The surface covered by this binder lay mostly on helices of a bacterial lysozyme: one near the N-terminus, one near the C-terminus and short stretches from the middle of the chain, bordered by a loop and the C-terminal tail.

Target sequence: MTTPTTNTTDHLAIAATIVAEFEGCRLEAYRCPAGVWTIGIGTTRTPDGAPIRPGMRIDADTAEAWLRHDLEAFDRAVDRLVTVGLTVHQRAALVSFTYNVGVTAFAGSTLLRKLNAGDYLGAAAEFPRWNRAGGRVLAGLTRRRAAERALFLTPPAA

Starting design, a helical minibinder of 63 residues: MRGLSDRELIRLMREAIRRGDGRAFIKYVIEFSRRNPDELEAVLARVFDLEEFARYGNRRFAQ

Predicted starting complex, target first:
């Protein structure tokens, strides 16, 4: 383990921290509120694309690896949709956000439009508006958006 | 983390921001939010000093 680190996934590790905190981690398959078989940290398909089955079990290291894999698709979506530069913290915040709200919602968001216009502070101010499910403000979403906004506003290391 | 007071968490948030350690920062924010669900936005306003972030401007957050 002495290989020089080219850490092209630092933002994914940060995003995984946010996602794991708000999604939790279950090592045995369960049904999410929408009725979808889920395991680990919000995983609904194995890396091979197979659905999660009732009774399935994984360990914590596998749950984390599967989350990192799941986040890659959202990272590619953020990379495709954002046309301006992003710090490692901004990219992590957007990956976490997009994972939670979905690629279609992010693509159509005022957040993305402001960001692509170079209005980083205006984009940051949009996060709190994304705190509803089923027409209701949910305290958990309010906290999640605040954490994502705070990360987005955190300057990168010098 | 469980042994830290709220005051210590806020101090650690400010230190993490100063050194640009987003991973540490988010852990402190999440813990504070769990303890104090209604106070997070007020604390973040204190920690970030919104006027200072305005001076950072959109230029400084661009890569």
């Amino acid at each position: 383990m002495t290989t020089p680190t080219t850490n092209t996934t630092d933002h994914l590790a940060i995003a995984a921290t946010i996602v794991a905190e708000f999604e939790g981690c279950r090592l045995e398959a369960y049904r999410c509120p929408a009725g979808v078989w889920t395991i680990g940290i919000g995983t609904t398909r194995t890396p091979d694309g197979a659905p999660i089955r009732p009774g399935m079990r994984i360990d914590a290291d596998t749950a984390e690896a599967w989350l990192r894999h799941d986040l890659e698709a959202f990272d590619r979506a953020v990379d495709r949709l954002v046309t301006v530069g992003l710090t490692v913290h901004q990219r992590a915040a957007l990956v976490s956000f997009t994972y939670n709200v979905g690629v279609t919602a992010f693509a159509g968001s005022t957040l993305l439009r402001k960001l692509n216009a170079g209005d980083y502070l205006g984009a940051a101010a949009e996060f709190p508006r994304w705190n509803r499910a089923g027409g209701r403000v949910l305290a958990g979403l309010t906290r999640r958006r605040a954490a994502e906004r705070a990360l987005f506003l955190t300057p990168p290391a010098a | 983390m469980r042994g830290l007071s709220d005051r210590e968490l806020i101090r650690l948030m400010r230190e993490a921001i100063r050194r640009g350690d987003g991973r540490a920062f988010i852990k402190y924010v999440i813990e504070f939010s769990r303890r104090n669900p209604d106070e997070l936005e007020a604390v973040l306003a204190r920690v970030f000093d919104l006027e200072e972030f305005a001076r950072y401007g959109n230029r400084r957050f661009a890569q």

All structures and binding effects described here were predicted by computation, and none is an experimental finding. Each trial made a mutation in the parent, meaning the best design up to that point, and only mutations that improved on the parent were carried forward.

According to the structural model, Q63E left binding to the target essentially unaffected. The binder's terminal Gln63 had only grazed target Gly85 and Leu86, and the glutamate found no lasting partner. Binder Ser33 also lost contact with target Arg143, at no evident cost.

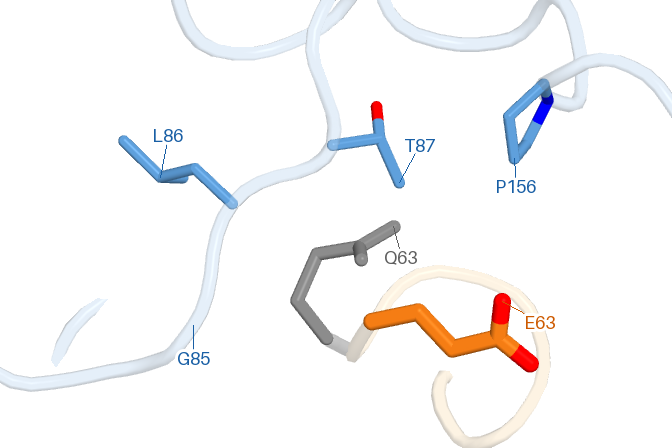
Q63E beside target Gly85, Leu86, Thr87 and Pro156, with the old side chain in gray, the new one in orange and target residues in blue. In every panel, a dashed line is a polar contact in that particular model; a bond that most other predictions lack is treated as absent in the text.

G20I was flagged as probably binding more loosely than the parent. Gly20, in a binder loop, had made a backbone hydrogen bond to target His89, and with isoleucine the binder could not be placed reliably. The loop may need a backbone shape that glycine adopts easily and a branched residue resists.

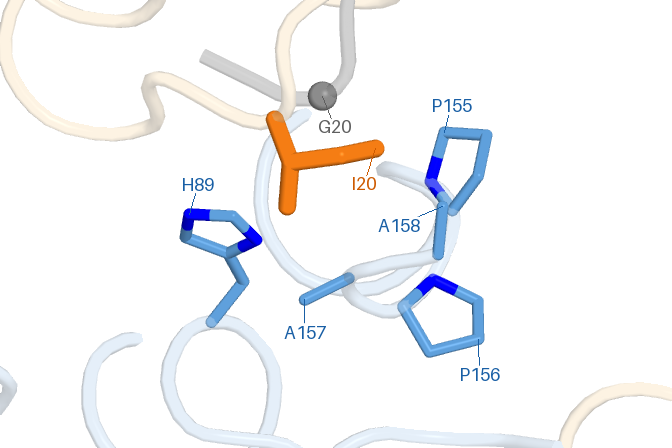
G20I with target His89 and the tail from Pro155 to Ala158.

The predicted effect of N58M was to keep affinity about the same. On binder helix 4, Asn58 had rested against target Asp119 and Tyr120 and hydrogen-bonded to the backbone of Tyr120 and Leu121. Methionine traded all this for nonpolar contact with Leu121, which suggests that those hydrogen bonds were replaceable.

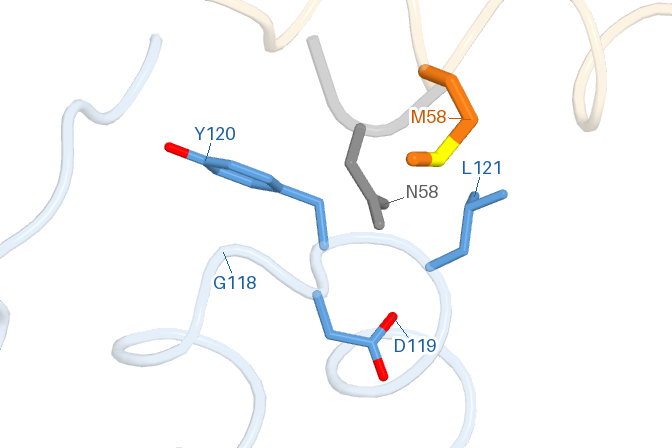
N58M with target Gly118, Asp119, Tyr120 and Leu121.

As modelled, L50F made the binder no more or less sticky toward the target. Leu50, on binder helix 4, had brushed target Arg149, whereas phenylalanine lay against target Leu153. The added contact brought no clear benefit, and the starting design remained the parent.

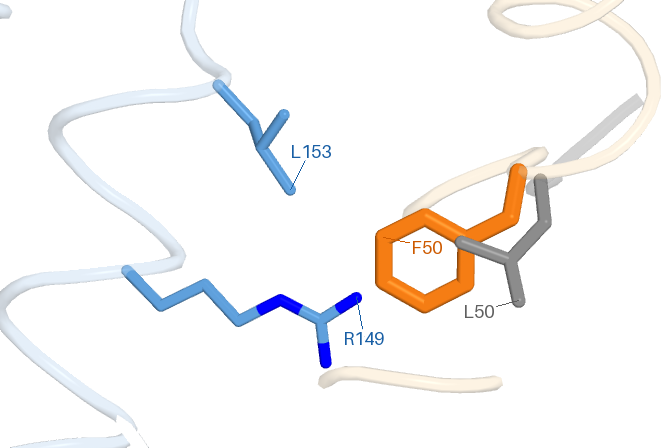
L50F with target Arg149 and Leu153.

The structural model indicated that R23Y increased binding. Arg23, on binder helix 2, had hydrogen-bonded to target Thr17, while tyrosine settled against target Asn7 and Ile14. Elsewhere, binder Arg34 gained a salt bridge to target Glu21, although binder Ser33 left target Arg143 and binder Asn58 lost its bond to the backbone of target Tyr120. An aromatic ring covering the nonpolar Ile14 plausibly helped, as may the new salt bridge. The mutation was carried forward.

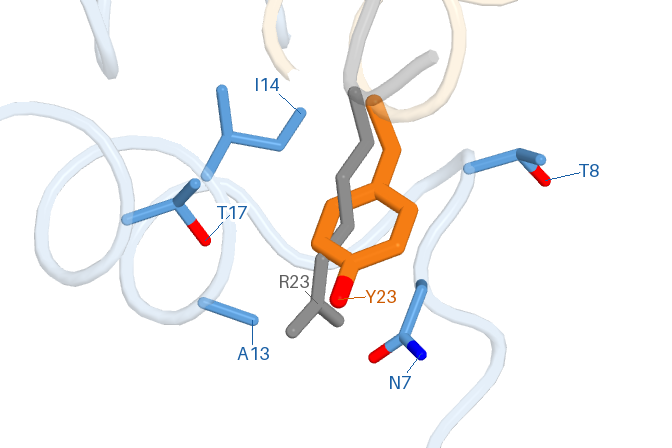
R23Y with target Asn7, Ile14 and Thr17.

R34Y was predicted to bind far more loosely than the new parent. The salt bridge from binder helix 2 to target Glu21 disappeared, tyrosine made no stable contact in its place, and binder Ile26 came away from target Thr17. A neutral ring cannot pair with a carboxylate as arginine does, which probably accounts for part of the loss.

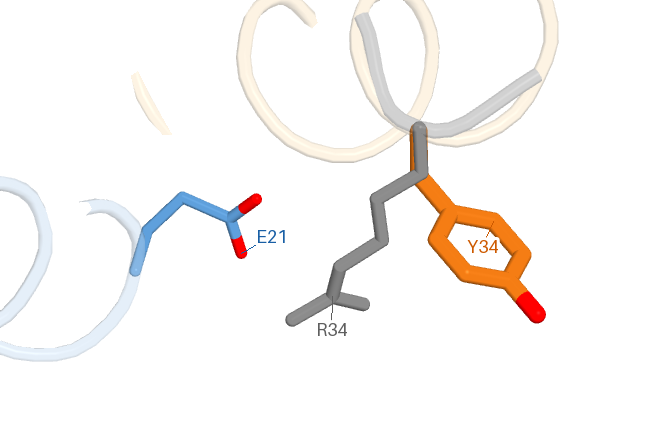
R34Y with target Glu21.

What I26M did to this binder was lower its computed affinity. Ile26, on binder helix 2, had nestled among target Thr17, Ile18 and Ala147. Methionine kept Ile18 and Ala147 but exchanged Thr17 for Leu151. The stiffer, branched isoleucine may fill this space between target helices better than a flexible, linear chain.

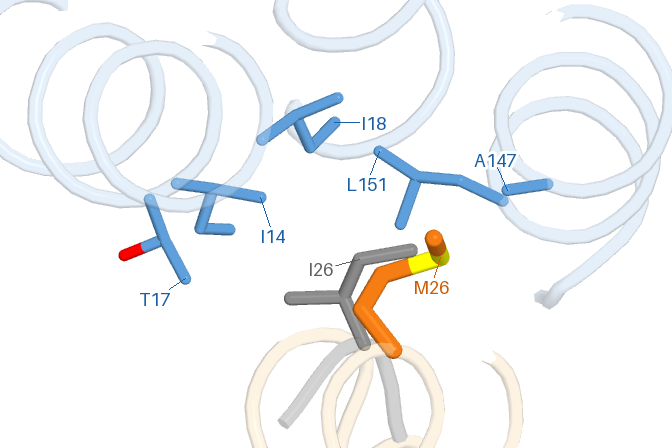
I26M with target Thr17, Ile18, Ala147 and Leu151.

In the prediction, R34I rendered the binder less sticky. Isoleucine scarcely reached target Glu21, so the salt bridge was lost, and binder Ile26 again parted from target Thr17. The penalty was smaller than with tyrosine, but both results pointed to a need for a long, positively charged side chain here.

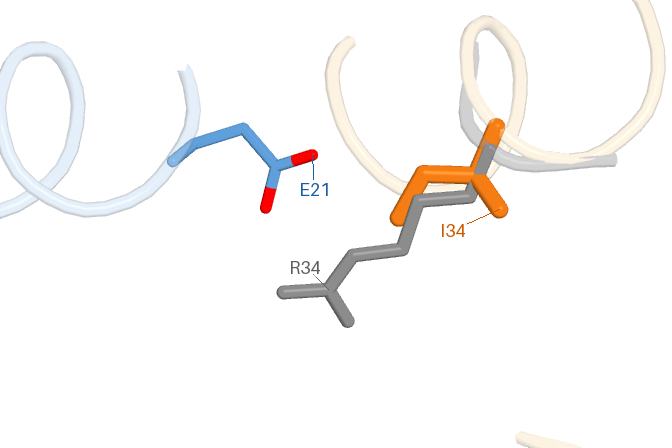
R34I with target Glu21.

According to the model, G22L decreased binding greatly. Gly22, on binder helix 2, had made a backbone hydrogen bond to target His89. Leucine touched target Ile14, His89, Leu151 and Thr154, but that bond was gone and the binder shifted. New contacts formed elsewhere, while binder Tyr23, Ile26 and Arg34 lost their respective holds on target Ile14, Thr17 and Glu21. The original arrangement apparently had no room for so large a side chain.

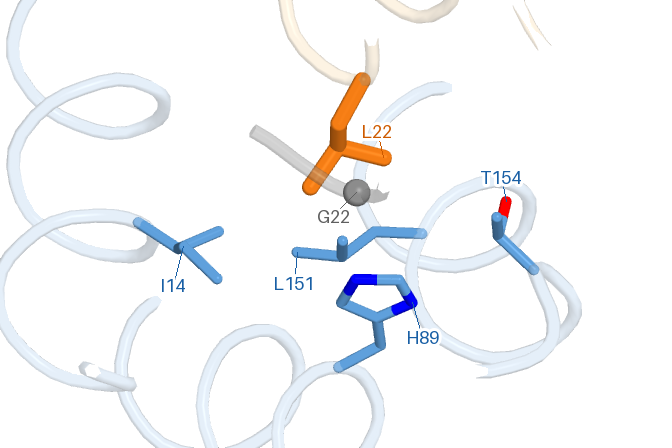
G22L with target Ile14, His89, Leu151 and Thr154.

F25W came out of the calculation as probably much looser than the parent. Phe25, on binder helix 2, had lain over target Ala150, and the tryptophan variant gave no trustworthy bound arrangement. The larger ring may not fit where the binder approaches the target helix so closely.

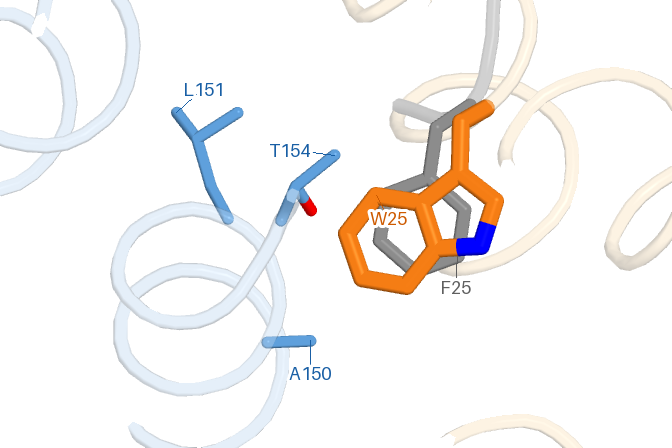
F25W with target Ala150, Leu151 and Thr154.

The effect of L40Y was a steep fall in predicted affinity. In the parent, Leu40 on binder helix 3 had leaned on target Arg143. With tyrosine, the binder's position on the target became uncertain, so crowding by the rigid ring is only a possible explanation.

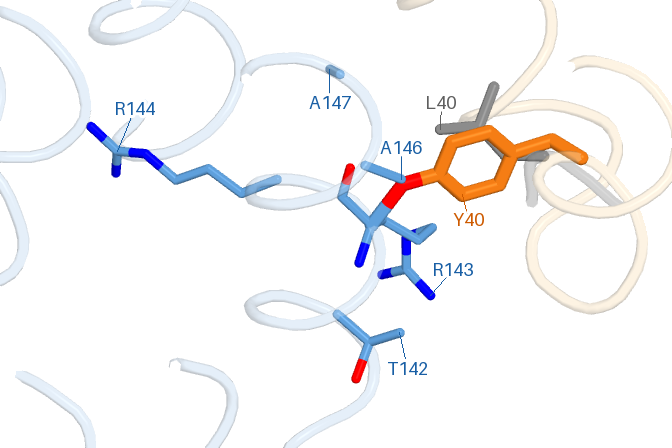
L40Y with target Thr142, Arg143, Ala146 and Ala147.

R60P left the modelled binder about as sticky as before. Arg60, on binder helix 4, had no persistent contact with the target, and proline only skimmed target Tyr120. Proline usually disrupts a helix, but this close to the chain end it may have had little to disturb.

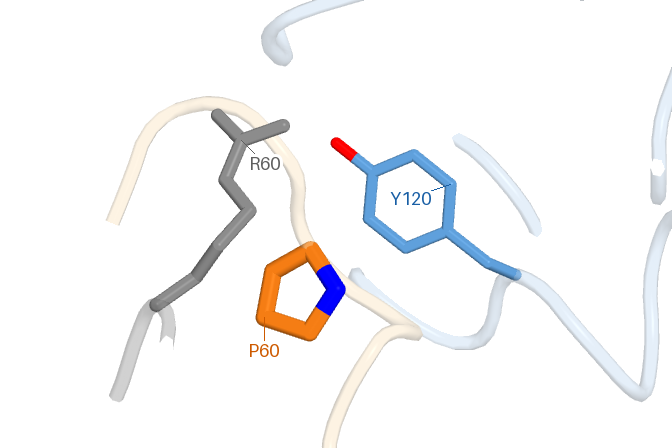
R60P near target Tyr120, with the old binder laid onto the new pose.

By the structural model's account, I17W increased binding. Ile17, on binder helix 1, had made only glancing contact with target Thr154 and Pro155. Tryptophan spread across Leu153, Thr154 and Pro155 and hydrogen-bonded to the backbone of Leu153, a target residue that binder Leu50 now reached as well. The indole offers both a broad face and a hydrogen-bond donor, which seems to suit the place where the target helix gives way to the tail. This variant became the parent.

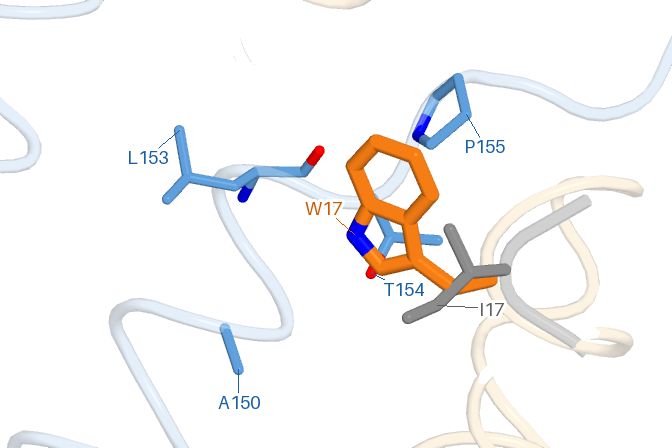
I17W with target Leu153, Thr154 and Pro155.

F61Y was flagged as probably indistinguishable from the parent. On binder helix 4, tyrosine kept the contacts of Phe61 with target Thr87 and Tyr120 and added packing and a hydrogen bond with target Gln90. Binder Trp17, however, lost its bond to target Leu153, so gain and loss may have cancelled.

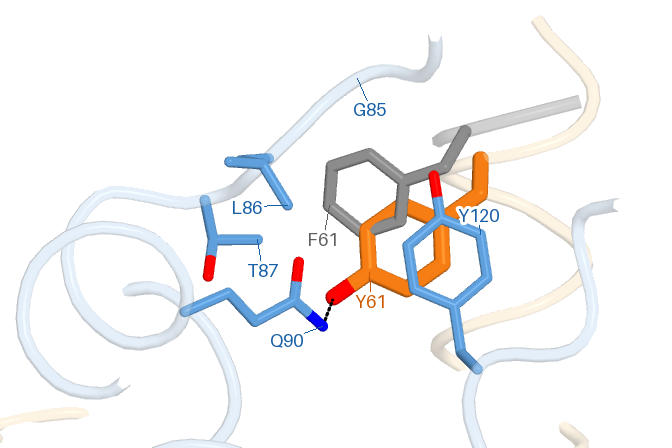
F61Y with target Thr87, Gln90 and Tyr120.

F53V kept the expected affinity roughly unchanged. Phe53, on binder helix 4, had spanned target Tyr120, Leu121 and Leu153, of which valine reached only Leu153. The hydrogen bond from binder Trp17 was lost too. The contacts do not explain why this cost so little.

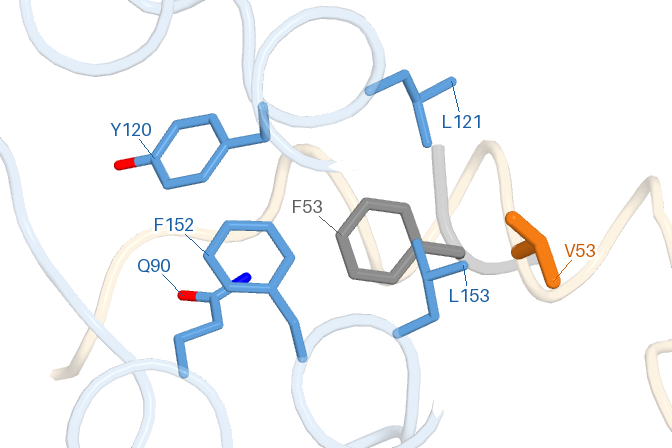
F53V with target Tyr120, Leu121 and Leu153.

In the computed complex, I30L rendered the binder stickier. Ile30, on binder helix 2, had sat against target Thr17 and Glu21. Leucine retained both and extended to target Phe22, while binder Arg34 now lay along Glu21 as well as pairing with its charge. Moving the branch farther from the backbone probably improved the fit, and the mutation was kept.

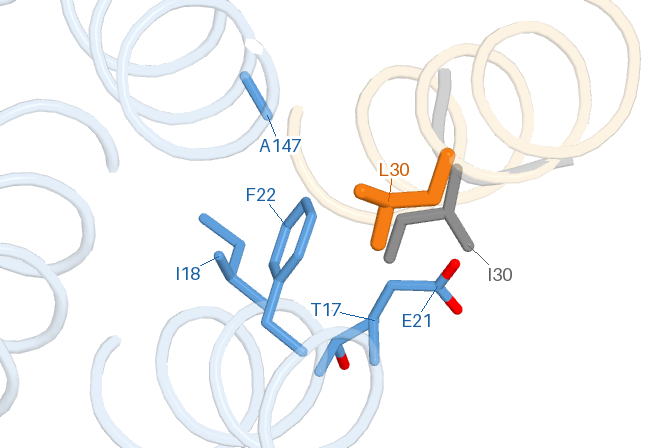
I30L with target Thr17, Glu21 and Phe22.

According to the model, W17Y left binding much as it was. Tyrosine still covered target Thr154 and Pro155 but gave up both packing and the hydrogen bond at Leu153. Binder Arg60 gained contact with target Pro156 as binder Tyr56 left Pro155. An aromatic face at position 17 may therefore matter more than the hydrogen bond. The parent kept its tryptophan.

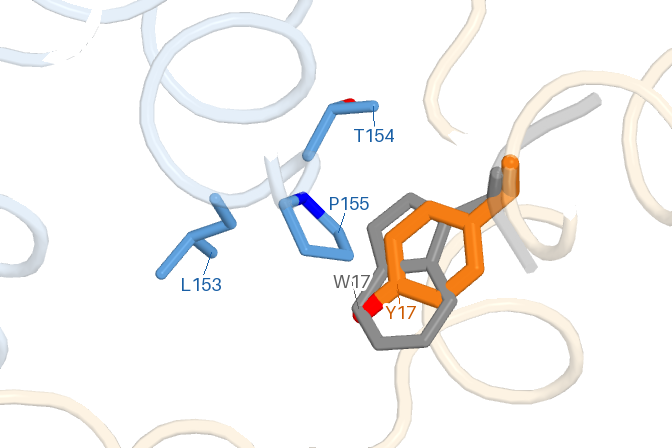
W17Y with target Leu153, Thr154 and Pro155.

F48I was predicted to bind more tightly than the parent. From a binder loop, isoleucine met target Ala150 and Leu153 just as phenylalanine had, while binder Leu40 moved from target Ala146 to Arg143. The smaller side chain may have let the binder seat better, though the contacts alone do not show why. The mutation was retained.

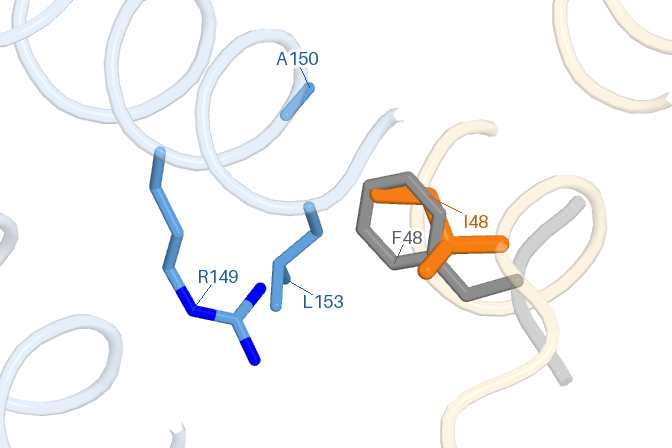
F48I with target Arg149, Ala150 and Leu153.

The best design overall was R23Y+I17W+I30L+F48I. It was predicted to bind far better than the start, and its interface was modelled with confidence.

Final sequence: MRGLSDRELIRLMREAWRRGDGYAFIKYVLEFSRRNPDELEAVLARVIDLEEFARYGNRRFAQ

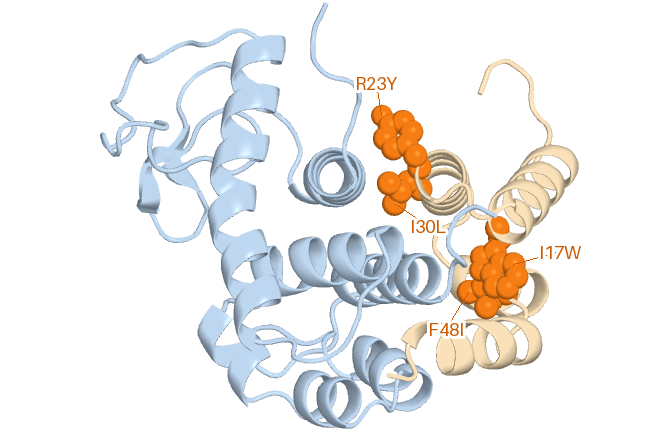
The whole final complex, with the target in pale blue, the binder in pale orange and the side chains that differ from the start as orange spheres.

Taken together, the predictions favored an interface built around binder helix 2. They preferred tyrosine at 23 against target Ile14, phenylalanine at 25 over Ala150, isoleucine at 26 among Thr17, Ile18 and Ala147, leucine at 30 reaching Phe22, and arginine at 34 paired with Glu21. Glycines at binder positions 20 and 22 presented backbone to target His89. Along the target's C-terminal helix and tail, the favored binder residues were leucine at 40, a compact aliphatic side chain at 48 and an aromatic ring at 17, either tryptophan or tyrosine.

The mutations tried at binder positions 50, 53, 58, 60, 61 and 63 made little predicted difference, so helix 4 and the chain end appeared tolerant despite their contacts. The changes the predictions argued against were bulky replacements for either glycine, tryptophan at 25, tyrosine at 40, a flexible methionine at 26 and loss of the positive charge at 34.